The target is a DUF2442 domain-containing protein from Bacteroidota, or possibly one domain of it.

Target sequence: MGLFKDNITVDIDDNYLYLVIDNITYNFELKKISQRLYNANISDKKKFVLSPSKYGIHWFAIDEDLSISALLKMQTDI

Starting minibinder: MFEKKLKKILEEFFKKAKGKSRKERKKLAKEYVKKLKKLIEEQEGESPQELYYKISLIAEKMAREYKDPAILMLPFQLIGELDKEGLIKIEYNN

In silico complex, binder last:
Amino acid sequence: MGLFKDNITVDIDDNYLYLVIDNITYNFELKKISQRLYNANISDKKKFVLSPSKYGIHWFAIDEDLSISALLKMQTDI
Amino acid sequence: MFEKKLKKILEEFFKKAKGKSRKERKKLAKEYVKKLKKLIEEQEGESPQELYYKISLIAEKMAREYKDPAILMLPFQLIGELDKEGLIKIEYNN
Repeated sequence: MGLFKDNITVDIDDNYLYLVIDNITYNFELKKISQRLYNANISDKKKFVLSPSKYGIHWFAIDEDLSISALLKMQTDI
Repeated sequence: MFEKKLKKILEEFFKKAKGKSRKERKKLAKEYVKKLKKLIEEQEGESPQELYYKISLIAEKMAREYKDPAILMLPFQLIGELDKEGLIKIEYNN
């Protein structure tokens, strides 16, 4: 039942979303990527699922979805 | 048979929901959950968690094949509503 690829992990705190892909950590300011996620309480922020195909992160409690590819494109501007 | 019927319902949902507002997409998702409920009830022998995985992988592959950002996240509107109705059970990870 290997539901997830080994190389992507997700974490979140009050201000940042963290992606670890192939041992590289990417940081995203919640204010910049999703005001809905930034404004959510920490309990709701931590209720996420990485999709089975690992292309999206989903917060069903607050109706928010983020594309991993779209997030990575934002990094080319930094 | 399940997969073929599922894909037909998904295709209809993608076409109707593409480009709609968040509110309209949620309304459509609730309508399409009723069609999926009938399909799931015809299916036997799979747990709600197994159905979550099976439906998600099929829907995600389909959405990616459109190569259209407006479609990419539409599966999860349905997944969220299916979970609310108890027809599948989302497996939270990490």

All structures and binding outcomes here are computed by a model, and none has been measured.

Is predicted binding to the target diminished in the L72V variant? Yes, diminished, so the starting design remains the current lead. In the binder's fourth helix, L72 rests against target Y55 and hydrogen-bonds to it through its own backbone. Valine still touches Y55 but loses that bond, while binder E60 and F76 lose contact with the same ring and F76 also leaves target F60. A short, β-branched side chain may seat this helix less well.

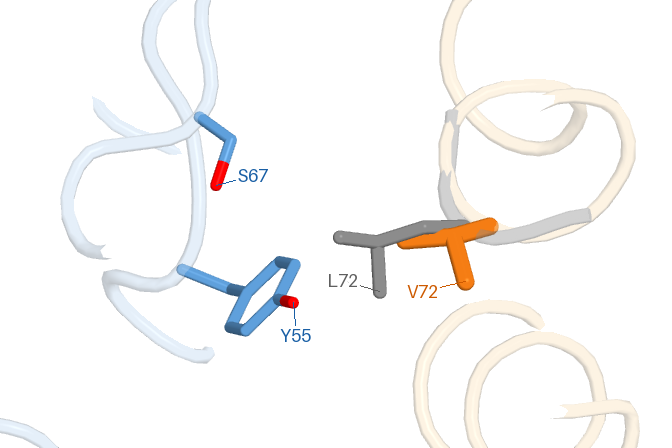
L72V beside target Y55 and S67, with the old side chain in gray, the new one in orange and target residues in blue. Each close-up shows one of several predicted models, with close polar atoms joined by dashes; a bond that most other predictions lack is treated as absent in the text.

Is the E91N variant a predicted improvement over the current lead? No, it's on par, and the lead is unchanged. This position in the binder's C-terminal loop only grazes target V49 as either residue, so its charge probably matters little.

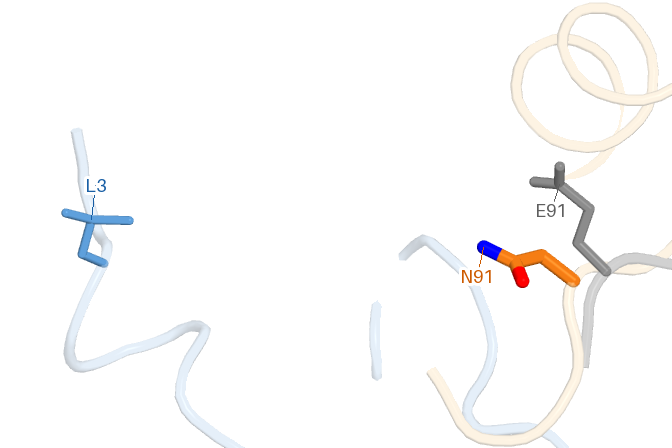
E91N, shown with target L3.

Is the M73F version expected to be a better binder than the current lead? Yes, it's the better binder and becomes the lead. In the binder's fourth helix, M73 lies against target Y55, D65 and S67. Phenylalanine keeps all three and adds G56 and L66, probably because a broad, rigid ring covers this surface more fully than a flexible chain. Binder R22 also gains a salt bridge to target D65, and binder F76 reaches target V49.

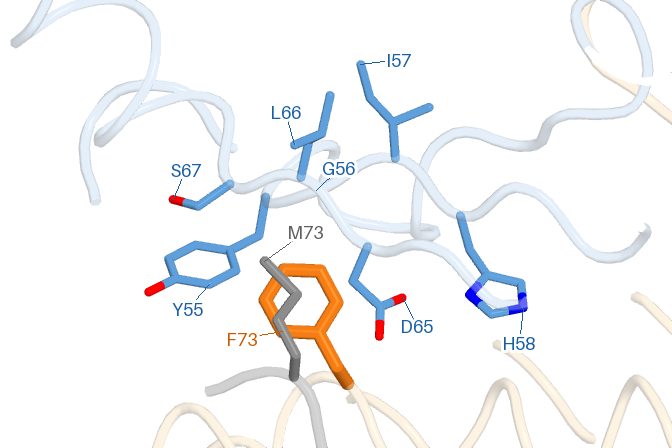
M73F among target Y55, G56, D65, L66 and S67.

Is the K26R/L72E/F73V/E91I variant predicted to bind more strongly or more weakly than the current lead? Far more weakly, and it is dropped. The model finds no reliable placement on the target. Arginine could in principle keep binder K26's salt bridge to target D63, and position 91 is peripheral. Likelier causes are the charge placed against target Y55 and the loss of the binder's F73 ring, though neither is isolated.

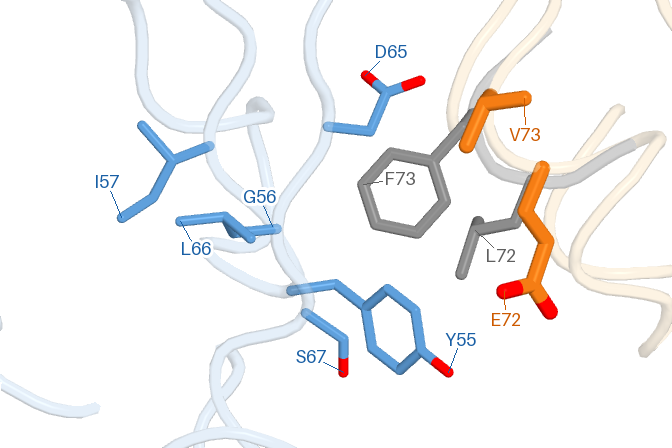
F73V and L72E, laid onto the earlier design's pose, near target Y55, G56, D65 and L66.

Is modelled binding diminished or enhanced in the R22A/L57F/I90L/N94D variant? Diminished, so the lead stands. Alanine in the binder's second helix removes R22's salt bridges to target D63 and D65, and binder Q77 loses its hydrogen bond to D63. At the binder's tip, D94 gives up N94's hydrogen bond to the target K46 backbone. Binder F57 adds target S53 to its P52 contact, and L90 stays on target F60. Losing the polar links plausibly outweighs the added packing.

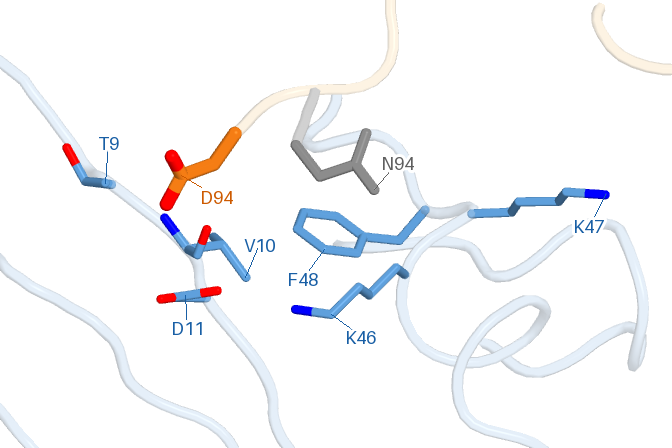
N94D near target V10, K46, K47 and F48.

Does the R22M/K26R/L72Q/Y92W variant improve on the current lead's predicted binding? No, it's a step backward and is set aside. On the binder, R26 keeps the salt bridge to target D63, Q72 stays against target Y55, and W92 holds target F48 and F60 while trading K47 for V49. The clearest loss is again at binder position 22, where uncharged methionine cannot pair with the target's aspartates, though the other mutations may contribute.

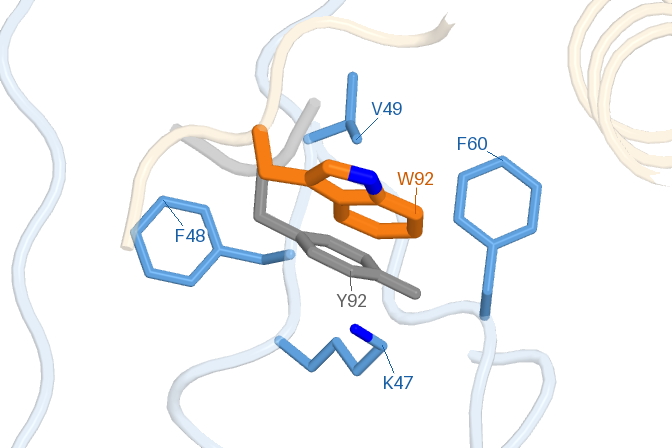
Y92W beside target K47, F48, V49 and F60.

Is the R22H/E60H/R64V/F76N version a better binder than the current lead in the model? No, it's a far poorer binder and is discarded. No dependable complex emerges. In the lead, binder R22 pairs with target D63 and D65, E60 hydrogen-bonds to target S51 and S53, and F76 lies across target V49, S51, H58 and F60, while R64 only brushes S53. Disturbing three anchors together probably explains the result.

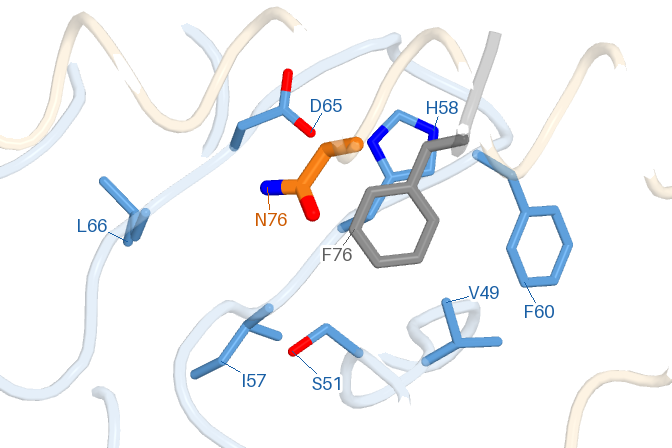
F76N among target V49, S51, H58 and F60.

Is the Y53E/F73Y/P75L/D83E variant a stronger or weaker predicted binder than the current lead? Much weaker, so it is not kept. Its position on the target is uncertain. Of these binder residues, only F73 makes steady contact in the lead, and an added hydroxyl may fit poorly there. Replacing P75 could also reshape the fourth helix, but the contacts cannot settle the cause.

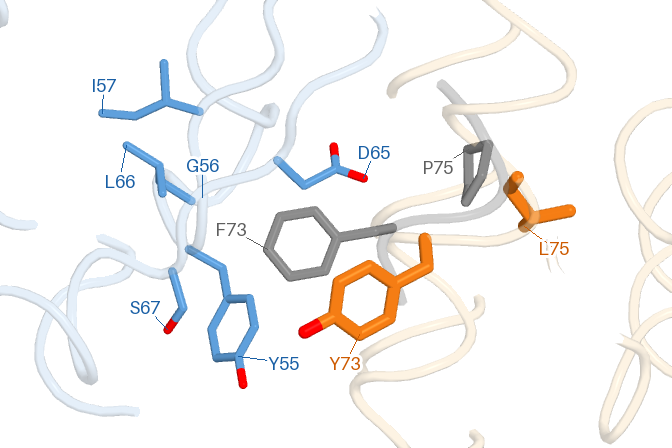
F73Y and P75L, laid onto the earlier design's pose, near target Y55, G56, D65 and L66.

Is computed binding diminished in the Q77K variant? Yes, greatly, and the lead stays. Q77, in the binder's fourth helix, hydrogen-bonds to target D63. Lysine might seem a natural partner for aspartate, yet the model cannot place this variant with confidence. Binder R22 and K26 already engage D63, so another positive charge may be unwelcome.

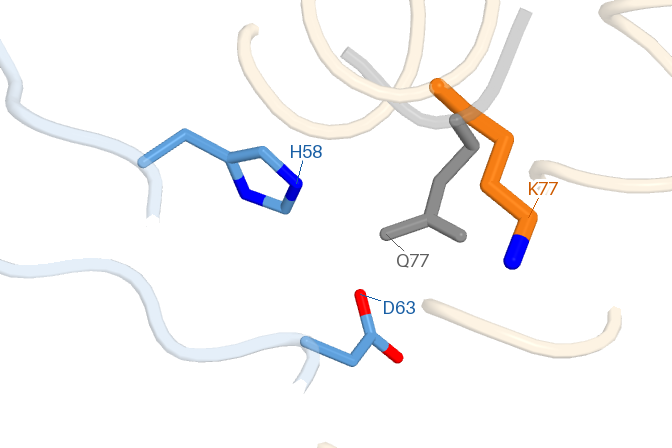
Q77K beside target H58 and D63.

Is the E60D variant an improvement over the current lead for predicted binding? Yes, an improvement, and it takes over as lead. From the binder's third helix, E60 hydrogen-bonds to target S51 and to both the side chain and backbone of S53. Aspartate keeps the S53 bonds and exchanges S51 for Y55, while binder R64 settles against S53. The shorter side chain seems to hold its carboxylate at a better distance from this hydroxyl-rich loop.

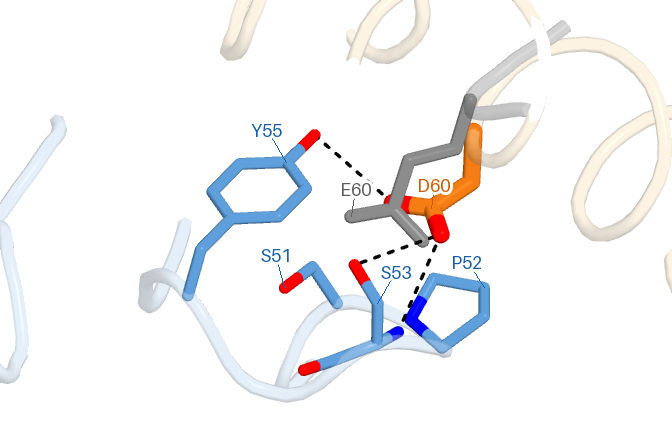
E60D against target S51, P52, S53 and Y55.

With D60 now in place, is the Q77K version predicted to be a better binder than the current lead? No, it's a far poorer binder and is dropped. Lysine makes no lasting target contact, so the hydrogen bond to target D63 disappears. Binder F73 also pulls away from target Y55, G56 and L66. A few gains elsewhere, including a salt bridge from binder R22 to target E64, do not compensate. Glutamine may help keep the whole fourth helix seated.

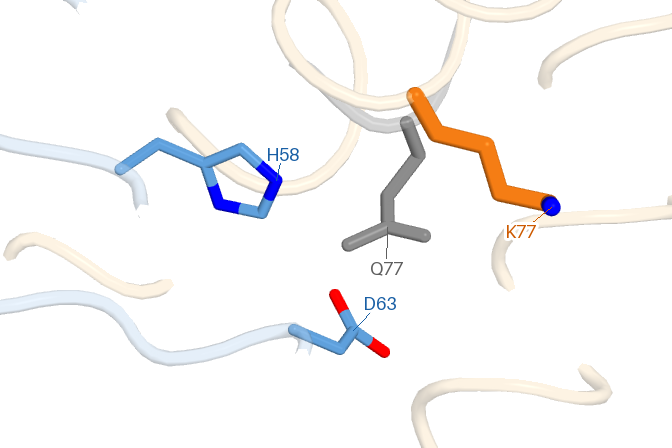
Q77K with target H58 and D63.

On this same background, is the E91N variant expected to be stronger or weaker than the current lead? Neither, it's about on par, so E91 stays. Both side chains merely skim target V49, and binder N93 loses contact with target L50 at no evident cost.

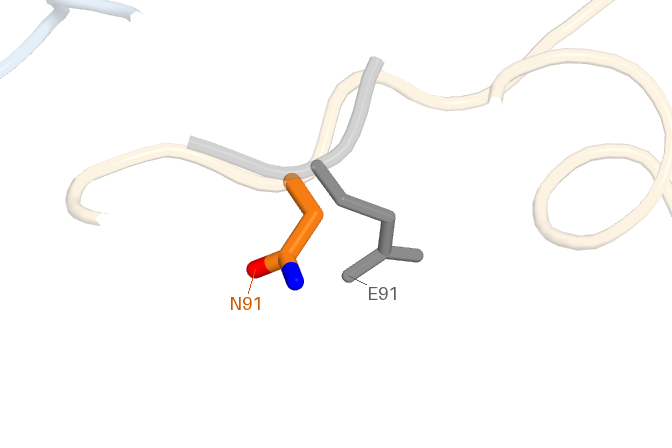
E91N, with no target residue close enough to be drawn.

Is predicted binding enhanced or diminished in the Y92N variant? Greatly diminished, so Y92 stays. From the binder's C-terminal loop, tyrosine spans target K47, F48 and F60, whereas asparagine reaches only K47. This single mutation suggests that the two target phenylalanines need a large ring against them.

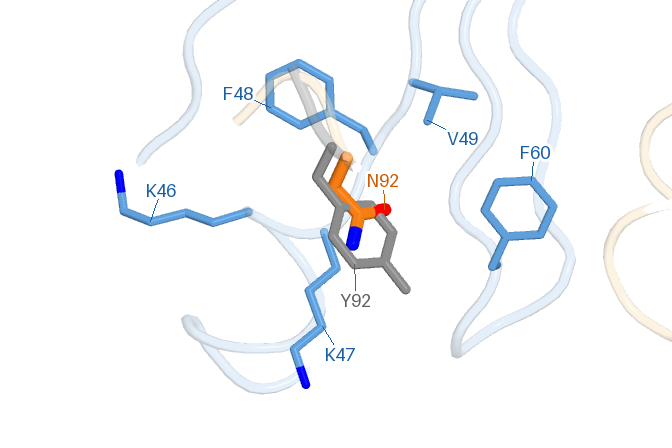
Y92N beside target K47, F48 and F60.

Is the R64H/F73D/I79T/E91F variant a modelled improvement over the current lead? No, it's a large step backward and is discarded. The model settles on no convincing complex. In the lead, binder R64 touches target S53 and Y55, I79 touches target F60, and E91 is marginal. F73D is the chief suspect, since it removes a well-packed ring and puts a negative charge beside target D65, but the blame may be shared.

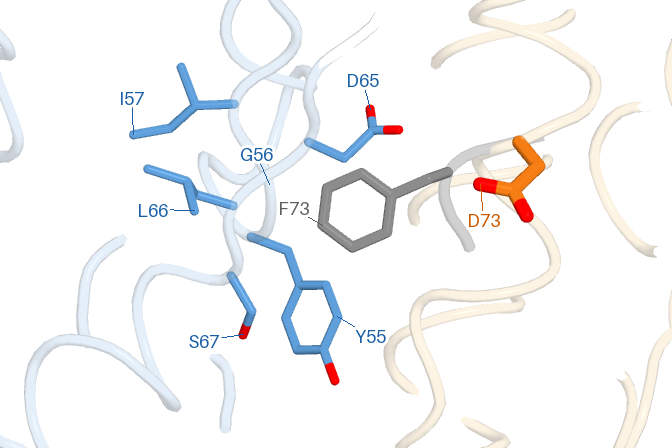
F73D near target Y55, G56, D65 and L66.

Is the S56N/R64Y/F73R/Y92R version computed to be a better binder than the current lead? No, it's much poorer, and the lead holds. Binder R73 forms a salt bridge with target D65 but abandons Y55, G56, L66 and S67. Binder R22 loses its own bridge to D65, and K26 loses its bridge to target D63. Binder R92 scarcely reaches target F48, while N56 and Y64 touch target P52 and S53, respectively. One new charge pair apparently cannot replace two aromatic anchors.

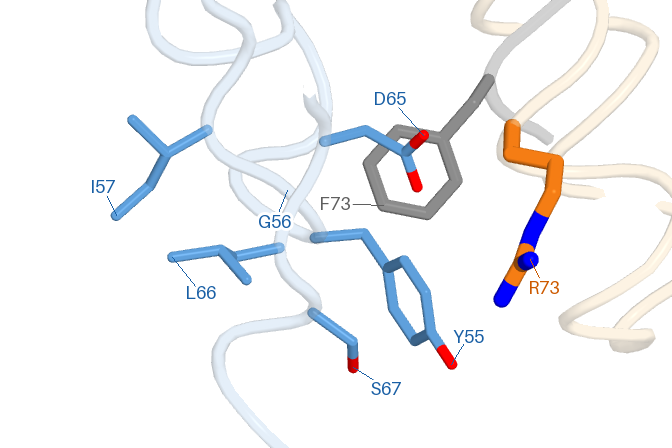
F73R among target Y55, G56, D65, L66 and S67.

Is the Y52D/L72M/I79Q/N94A variant a stronger or weaker binder than the current lead, as predicted? Stronger, and it becomes the lead. Binder M72 preserves the packing and backbone hydrogen bond with target Y55, and Q79 still rests on target F60. Binder D52 loses a faint contact with target V49, and A94 gives up the hydrogen bond to target K46 and the packing on F48. The contacts do not explain the gain, and no single mutation can take the credit.

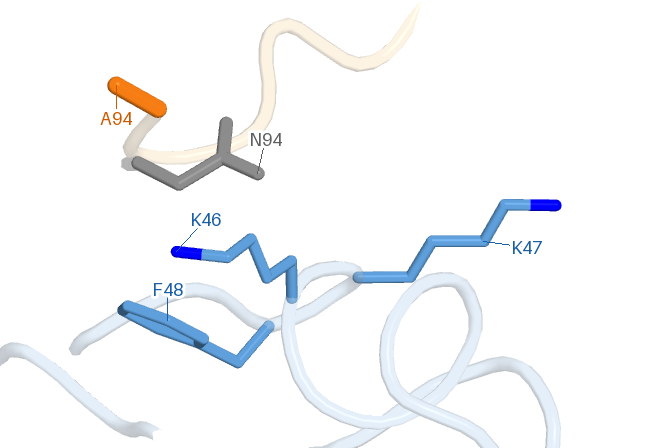
N94A near target K46, K47 and F48.

Is expected binding diminished in the L57I/R64Q/F76Y/Q77S variant? Yes, diminished, and it is not kept. Binder I57 stays on target P52, Q64 touches target S53 and Y55, and Y76 retains F76's partners. Binder S77, however, no longer bonds to target D63, probably because it is too short. The salt bridges from binder R22 to target D65 and from K26 to D63 also go, as does binder D60's hydrogen bond to target Y55. This thinner polar network may account for the decline.

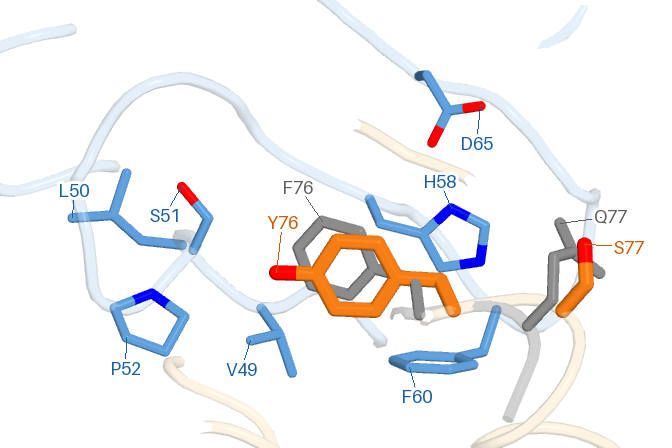
F76Y and Q77S near target V49, S51, H58, F60 and D65.

The best design overall carries Y52D/E60D/L72M/F73F-containing helix 4 changes in full as Y52D/E60D/L72M/M73F/I79Q/N94A. It is predicted to bind far better than the start, with a confidently modelled interface.

Final sequence: MFEKKLKKILEEFFKKAKGKSRKERKKLAKEYVKKLKKLIEEQEGESPQELDYKISLIADKMAREYKDPAIMFLPFQLQGELDKEGLIKIEYNA

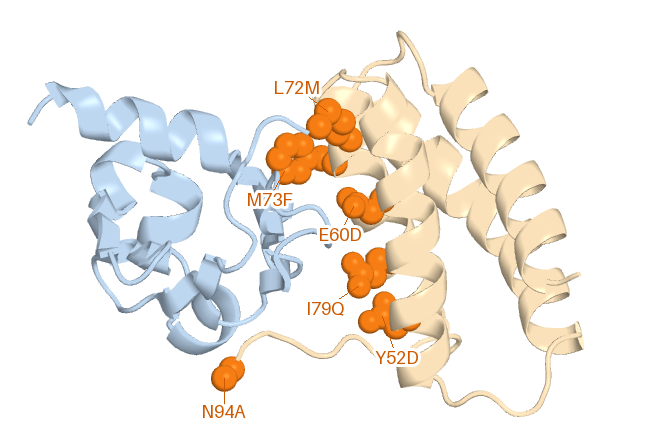
The whole final complex, with the target in pale blue, the binder in pale orange and the side chains that differ from the start as orange spheres.

What does this target want from a binder? The predictions favor aromatic anchors: phenylalanine at binder position 73 against target Y55, G56, D65 and L66, phenylalanine at 76 across target V49, S51, H58 and F60, and tyrosine at 92 on target K47, F48 and F60. Single mutations support the choices at 73 and 92, while 76 changes only alongside other positions.

They also favor two polar clusters. Binder D60 hydrogen-bonds to target S53 and Y55, with L57 resting on the neighboring P52. Binder R22, K26 and neutral Q77 converge on target D63, with R22 also reaching D65. Methionine or leucine suits binder position 72 against target Y55, while position 91 tolerates asparagine as well as glutamate.

The predictions argue against valine at binder position 72, lysine at 77 and asparagine at 92. Less directly, since these mutations come in combinations, they also disfavor small or charged residues at 73 and the loss of arginine at 22.